Researcher: The target is a TusA family sulfurtransferase from Reinekea: MSVHQNHTEQESRLRIDTKTMRCPMPLLKLKMALSQCQVGTCIELEATDAGSKKDIPAYIELTKHRLVEQRDADGVYTFCIIKGE

The starting antibody Fv, numbered sequentially along each chain, is: VH: QVQLVESGGGVVKPGGSLRVSCVVSGFTFSDYLMHWVRQAPGKGLEWVSSISLSGGIINYAESVKGRFTISRDNAKNSLYLQMNSLRAEDTAVYYCARDDFLKLGTGSLDPWGQGTLVTVSS VL: QAVVTQPPSVSGAPGQRVIISCTGSGSGNIFRRYVHWYQQLPGTAPKLLIYGDSKRASGVPDRFSGSKSGTSASLAITGLQAEDEADYYCQSGYSTGRVVFGGGTKLTVL

Computed backbone of the complex, before any changes:
Amino acid sequence: MSVHQNHTEQESRLRIDTKTMRCPMPLLKLKMALSQCQVGTCIELEATDAGSKKDIPAYIELTKHRLVEQRDADGVYTFCIIKGE
Amino acid sequence: QVQLVESGGGVVKPGGSLRVSCVVSGFTFSDYLMHWVRQAPGKGLEWVSSISLSGGIINYAESVKGRFTISRDNAKNSLYLQMNSLRAEDTAVYYCARDDFLKLGTGSLDPWGQGTLVTVSS
Amino acid sequence: QAVVTQPPSVSGAPGQRVIISCTGSGSGNIFRRYVHWYQQLPGTAPKLLIYGDSKRASGVPDRFSGSKSGTSASLAITGLQAEDEADYYCQSGYSTGRVVFGGGTKLTVL
Repeated sequence: MSVHQNHTEQESRLRIDTKTMRCPMPLLKLKMALSQCQVGTCIELEATDAGSKKDIPAYIELTKHRLVEQRDADGVYTFCIIKGE
Repeated sequence: QVQLVESGGGVVKPGGSLRVSCVVSGFTFSDYLMHWVRQAPGKGLEWVSSISLSGGIINYAESVKGRFTISRDNAKNSLYLQMNSLRAEDTAVYYCARDDFLKLGTGSLDPWGQGTLVTVSS
Repeated sequence: QAVVTQPPSVSGAPGQRVIISCTGSGSGNIFRRYVHWYQQLPGTAPKLLIYGDSKRASGVPDRFSGSKSGTSASLAITGLQAEDEADYYCQSGYSTGRVVFGGGTKLTVL
């Protein structure tokens, strides 16, 4: 299928802001988003809770999703996850 | 169409340094994780390193950690491996490979380049 | 780190069926994630053969098939042909892009 809709990446991207939340809420929000989106969706999640730096990668490792980027800028942690099977 | 072309291999003495490069075309380079995989003469495949879309996640095999540095320049469609403190056991063909998760959904390595030979010899 | 083990060699006669095994061990079950298979003909780069446990890469004949159960994965080749003589690698990995290859299996067609 060569036709990628006129709005490239529109439906395949989801942004989640959890910067005001503490453990376990960033992980729970991520789990909810992953359960509700389609395979191939890119989720960008922001958190400031330090526990998220371990919790999110550890969770993703138990799944078929991919952690394709992780940044730490001035205490804001950004995770980019692509939903797998 | 999709091509990965490695270059920069050669002969170097133990303790020396060398940089190998991989230039890609035919796909949006910045959308894919990339890998270096090596194969010593007569031996199996050994994964060396990976780098995420913009370099926020970098992994190394224990055997090269601290000596090798992976990097990428998305504007130049180029992947690099800087190899320092080279040892005889680093002698291998070095392949770049695309992590195909975005395309296939499973994370296989497809395609591979044809490789560049690095020989570490006295 | 996880270890992925393959027999060093297998052989079969033309027309027969061979199975190449791939076993994961070490910390965790690395085969919770997908297993992929690569064919490497002499003097060439590896080429994707099977991905996602059981799906054939483009152009791969249906006599190649993959399967996975628990910590074990298998590549089956039926109707063995001389051109199938090659090295075969299984591979799995981690969510962050780390990769683990099996040691490789040399297939000899008798």

Every structure and binding outcome here is computed, and none is measured.

Does heavy-chain S52G+I57G with light-chain Y94N affect binding?

Modeller: It seems to: predicted binding weakens greatly. Heavy-chain S52 hydrogen-bonds to target E69, and I57 lies against target L67, E69 and Q70. The glycines lose these contacts, leaving a graze of target V68. Light-chain N94 loosens the contact with target E61, the pose shifts, and light-chain R33 loses its salt bridge to E61. Lost support along the target strand is a plausible cause. The starting design remains the parent sequence.

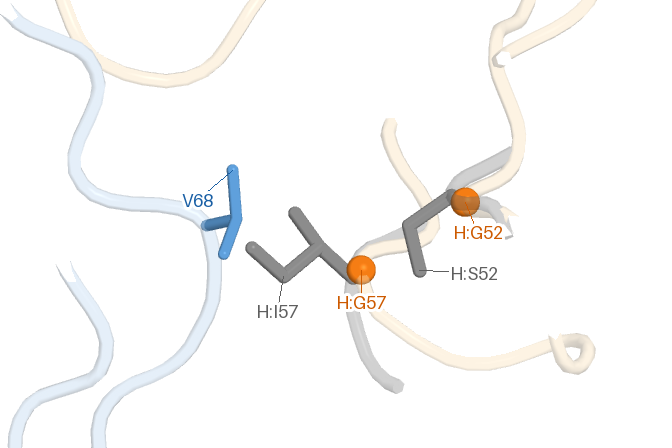
Heavy-chain S52G+I57G near target V68, with the old binder laid onto the new pose, old side chains gray, new ones orange and target residues blue. The close-ups each come from a single predicted structure, whose polar contacts are dashed; the text counts only contacts that most of the models share.

Researcher: Tell me plainly whether light-chain R33L+Y94L helps or harms.

Modeller: Neither, really, in the predictions, so the parent sequence stays. Light-chain R33 hydrogen-bonds to the backbone of target I60, T63 and H65 and pairs with E61, whereas leucine simply rests against target K64. Light-chain L94 only brushes target E61 and R66. The contacts don't explain why losing so many polar bonds costs so little.

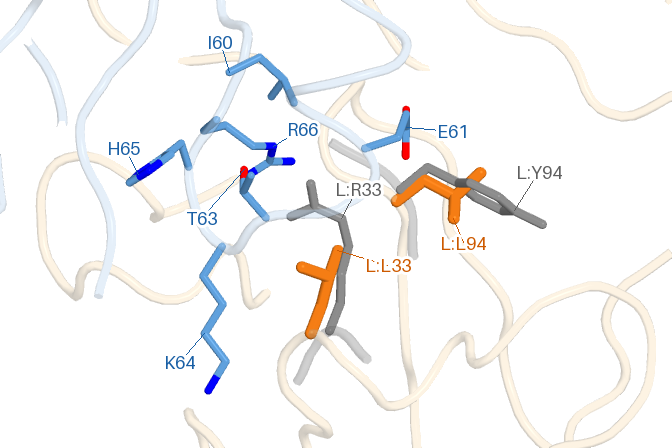
Light-chain R33L+Y94L with target I60, E61 and T63 through R66.

Researcher: Is heavy-chain I57L with light-chain Y94N enhancing, neutral or detrimental for affinity?

Modeller: Enhancing, as modelled, and this becomes the parent sequence. Heavy-chain L57, in CDR-H2, covers target L67, E69 and Q70 as isoleucine does. Light-chain N94 trades packing against target E61 for glancing contact with E61 and R66, and heavy-chain F101 gains target H65. Leucine's different branching may suit the strand better, but neither swap is isolated.

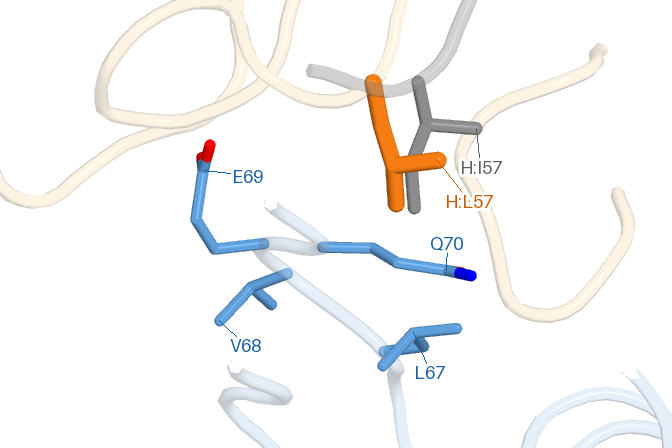
Heavy-chain I57L with target L67 through Q70.

Researcher: Does heavy-chain L53F with light-chain Y51N+S95D change binding?

Modeller: It seems to: predicted binding is far weaker, and the design is dropped. No reliable pose emerges, so the new contacts are unknown. In the parent sequence, heavy-chain L53 meets target V68 and E69, light-chain framework residue Y51 has no stable contact, and light-chain S95 fits against target I60 and E61. Aspartate there might repel E61, though the other swaps could contribute.

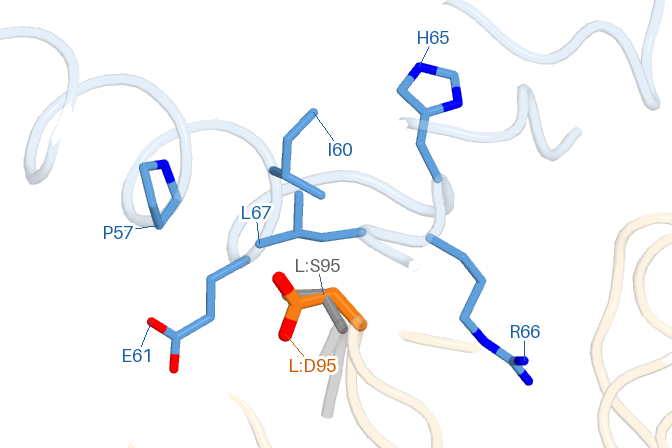
Light-chain S95D with target P57, I60, E61 and H65 through L67.

Researcher: Does light-chain Y34M+N94R help or harm?

Modeller: It harms predicted binding, so neither swap is kept. Light-chain Y34 lies against target K64, while methionine meets target E85 instead. Light-chain R94 gains a salt bridge to target E61, but heavy-chain L33 leaves target V68, and backbone hydrogen bonds to target E69 and R66 disappear. The new contacts apparently fail to repay those losses.

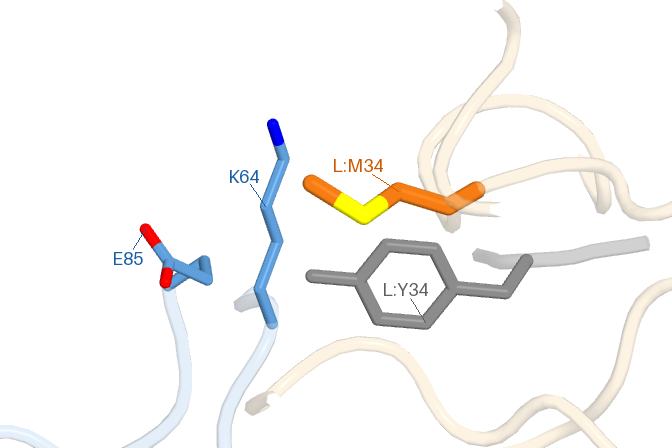
Light-chain Y34M with target K64 and E85.

Researcher: How would you classify heavy-chain G55L?

Modeller: Detrimental to computed affinity, and the parent sequence stands. This CDR-H2 glycine grazes target E69, while leucine finds no lasting partner. Heavy-chain S52 also loses its hydrogen bond to target E69, and heavy-chain L53 comes off target V68. Glycine permits backbone angles that other residues resist, so it may let this loop position its neighbours.

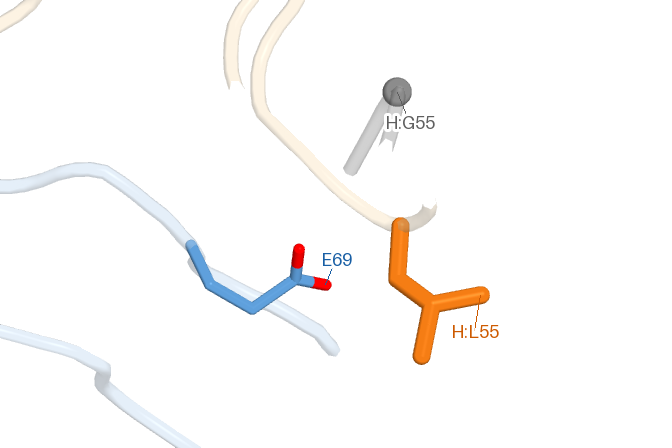
Heavy-chain G55L near target E69, with the old binder laid onto the new pose.

Researcher: Tell me whether heavy-chain G105D affects binding.

Modeller: It seems to: predicted binding improves, and the swap joins the parent sequence. The CDR-H3 glycine has no regular partner, whereas aspartate reaches target V39. Heavy-chain F101 also moves from target H65 and R66 to V68. Valine offers no charge pairing, so the benefit may come from added packing or a reshaped loop.

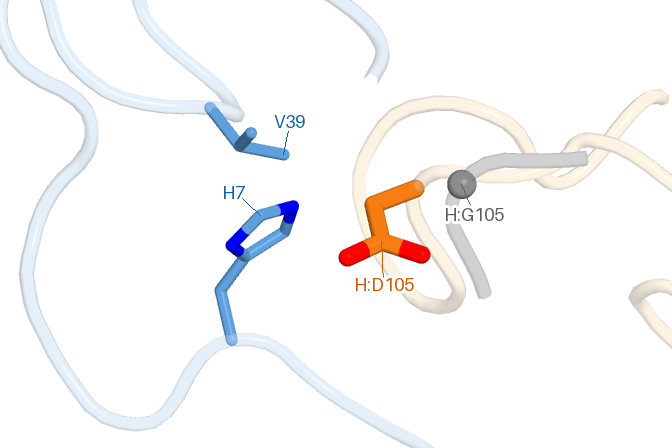
Heavy-chain G105D with target H7 and V39.

Researcher: Does heavy-chain L53F alone help or harm?

Modeller: It harms modelled binding, so leucine stays. Leucine sits against target V68, and phenylalanine touches both V68 and I82. However, heavy-chain F101 shifts from target V68 to R66. The two rings may be competing for one hydrophobic patch.

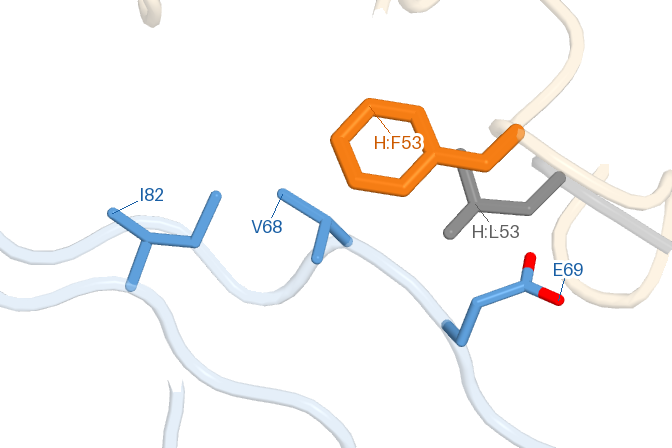
Heavy-chain L53F with target V68, E69 and I82.

Researcher: Classify heavy-chain D100N+L104E+T106S: enhancing, neutral or detrimental?

Modeller: Enhancing, by prediction, and it becomes the parent sequence. None of the three old CDR-H3 residues holds the target steadily. In a shifted pose, heavy-chain N100 makes a backbone hydrogen bond to target R66, which heavy-chain S106 brushes and F101 regains. Heavy-chain E104 sits near target E85, normally an unfavorable meeting of like charges. Closer engagement of R66 may outweigh that, though no single swap can take the credit.

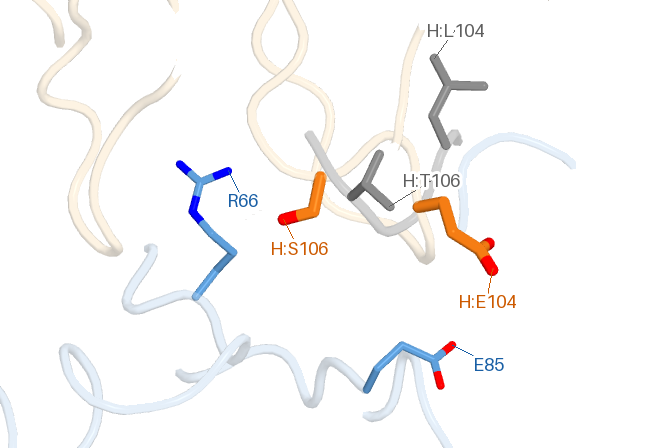
Heavy-chain L104E+T106S with target R66 and E85, the old binder laid onto the new pose.

Researcher: Does heavy-chain L102A with light-chain G97L affect binding?

Modeller: It seems to: predicted binding falls sharply, and both are discarded. Heavy-chain A102 loses leucine's faint contact with target H7. Light-chain G97 skims target R66, and leucine skims L67 too. Nearby, light-chain S95 loses its backbone hydrogen bond to target R66, and light-chain T96 leaves target L67. Added bulk may distort CDR-L3, but the two effects can't be separated.

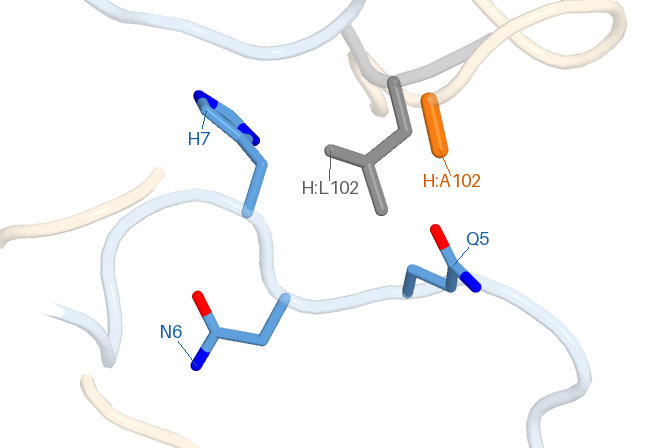
Heavy-chain L102A with target Q5, N6 and H7.

Researcher: Does heavy-chain G55R+D105N with light-chain R33L help or harm?

Modeller: It harms expected binding, leaving the parent sequence unchanged. Heavy-chain R55 only grazes target E69, as glycine does, and heavy-chain 105 now lacks a stable contact with either side chain. Light-chain L33 lies against target K64 and R66 but cannot make arginine's bonds to the target backbone. The pose shifts, and although heavy-chain L57 gains packing, light-chain S95 loses its hydrogen bonds to target E61. Which swap is responsible is unclear.

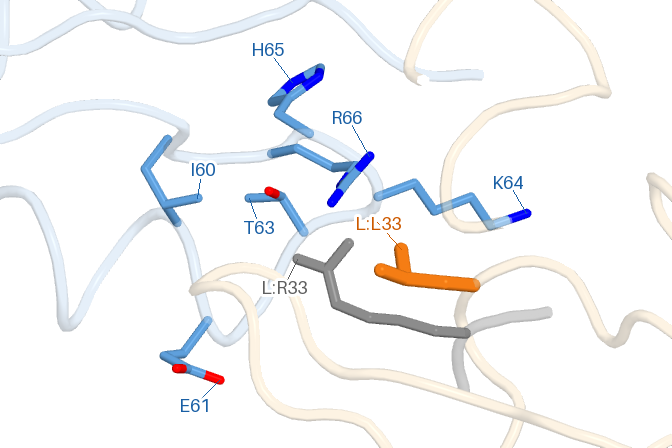
Light-chain R33L with target I60, E61 and T63 through R66.

Researcher: How do you classify heavy-chain F101V+D105Y with light-chain S95G?

Modeller: Neutral for predicted affinity, and not carried forward. Heavy-chain V101 keeps target R66 but gives up V68 and I82, while heavy-chain 105 stays unengaged. Light-chain G95 loses target I60, E61 and R66, retaining only the backbone-to-backbone bond with L67, which needs no side chain. New packing, of heavy-chain L57 against target L67 and light-chain T96 against target P57, may compensate.

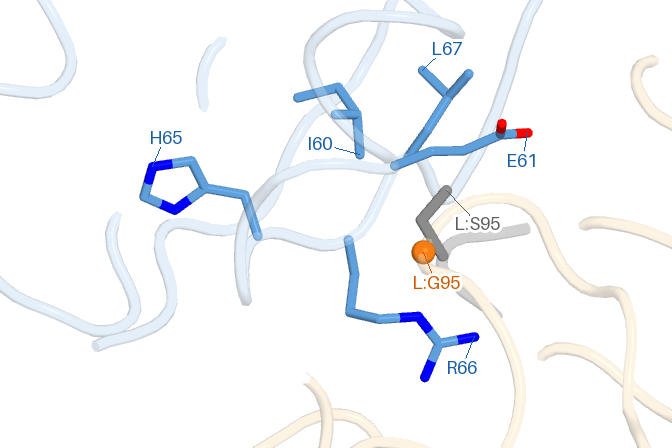
Light-chain S95G with target I60, E61 and H65 through L67.

Researcher: Does heavy-chain D110G alter binding?

Modeller: It doesn't appear to: predicted binding is about the same, and the parent sequence keeps aspartate. Neither residue at this CDR-H3 position makes lasting contact with the target, which probably explains why the charge is dispensable.

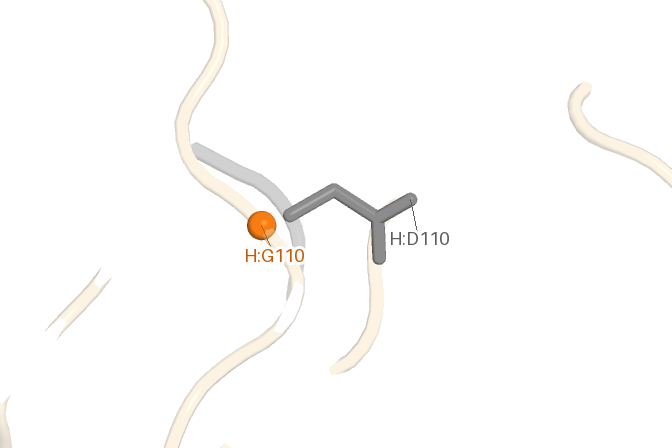
Heavy-chain D110G, with no target residue near enough to draw.

Researcher: Tell me plainly whether heavy-chain D99E helps or harms.

Modeller: It harms computed binding, so aspartate stays. Both acids form a salt bridge with target R66, but with glutamate, neighbouring heavy-chain N100 loses its backbone hydrogen bond to that arginine. The extra methylene probably upsets the spacing even though the charge is conserved.

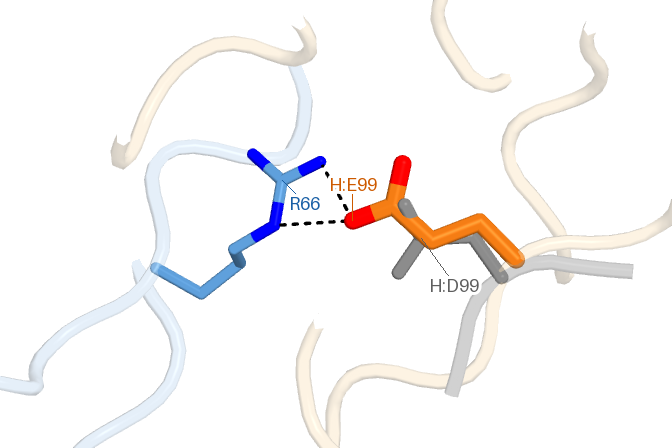
Heavy-chain D99E with target R66.

Researcher: Is heavy-chain G55Y+K103Y enhancing, neutral or detrimental?

Modeller: Detrimental in the predictions, and it is set aside. Heavy-chain Y55 merely brushes target E69, like glycine. Heavy-chain K103 skims target V39 and E85, whereas tyrosine settles against V39. Heavy-chain L57 gains strand contacts, but heavy-chain F101 loses target V68. The result fits a preference for glycine at heavy-chain 55 without isolating it.

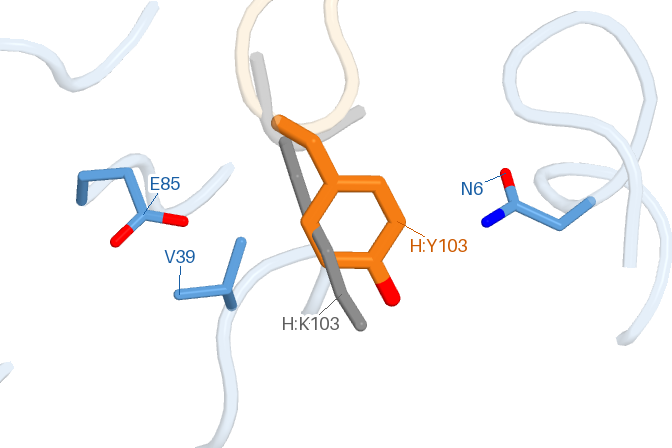
Heavy-chain K103Y with target N6, V39 and E85.

Researcher: Does light-chain Y34W+S95Y affect binding?

Modeller: It seems to: modelled binding weakens greatly, so neither is kept. Light-chain W34 exchanges packing against target K64 for a graze of E85. Light-chain Y95 keeps the backbone bond to target L67 but leaves I60, E61 and R66 for T63 and K64. Light-chain R33 loses its hold on target I60, T63 and K64, suggesting that the larger rings crowd it out.

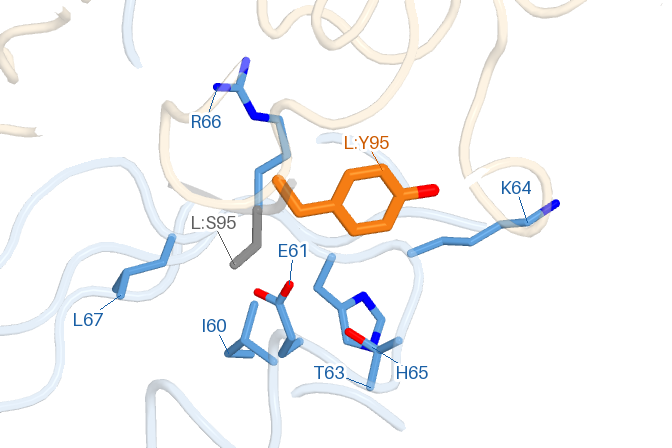
Light-chain S95Y with target I60, E61 and T63 through L67.

Researcher: Which design is best overall?

Modeller: The one carrying heavy-chain I57L+D100N+L104E+G105D+T106S and light-chain Y94N. It is predicted to bind far better than the start, with a confidently modelled interface.

Its sequence is: VH: QVQLVESGGGVVKPGGSLRVSCVVSGFTFSDYLMHWVRQAPGKGLEWVSSISLSGGLINYAESVKGRFTISRDNAKNSLYLQMNSLRAEDTAVYYCARDNFLKEDSGSLDPWGQGTLVTVSS VL: QAVVTQPPSVSGAPGQRVIISCTGSGSGNIFRRYVHWYQQLPGTAPKLLIYGDSKRASGVPDRFSGSKSGTSASLAITGLQAEDEADYYCQSGNSTGRVVFGGGTKLTVL

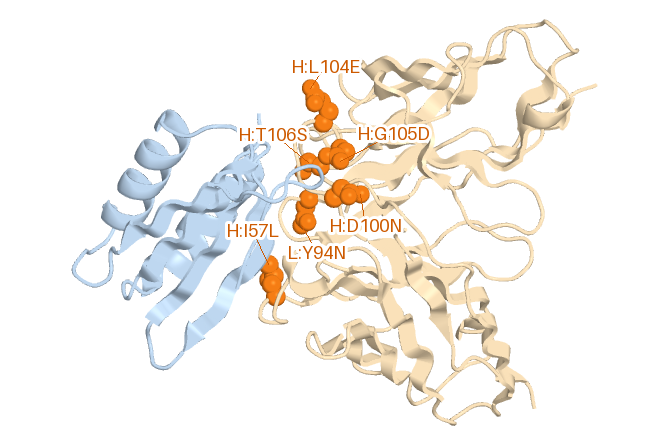
The final complex, with the target pale blue, the binder pale orange and side chains that differ from the start as orange spheres.

Researcher: What does this target want from a binder?

Modeller: The predictions favor a close fit along the target strand from R66 to R71. Target R66 takes a short acid at heavy-chain 99 and a backbone hydrogen bond from heavy-chain N100. Target V68 suits the hydrophobic heavy-chain L33, L53 and F101. Target E69 takes hydrogen bonds from small heavy-chain residues, S52, S54 and G56, with glycine preferred at 55.

Around target I60 through L67, the favored design uses light-chain R33 to bond to the backbone, light-chain Y34 against target K64, and a small, uncharged residue at light-chain 95. There is some latitude, since light-chain R33L and S95G and heavy-chain F101V each appear in a neutral design.

The predictions argue against enlarging heavy-chain 53, 55 or 99. Less certainly, because the swaps come in groups, they disfavor stripping heavy-chain 52 and 57 to glycine, replacing light-chain Y34, adding bulk at light-chain 95 or 97, or putting an acid at light-chain 95. Added contacts often fail to improve predicted binding when they displace existing ones around target R66, V68 and E69.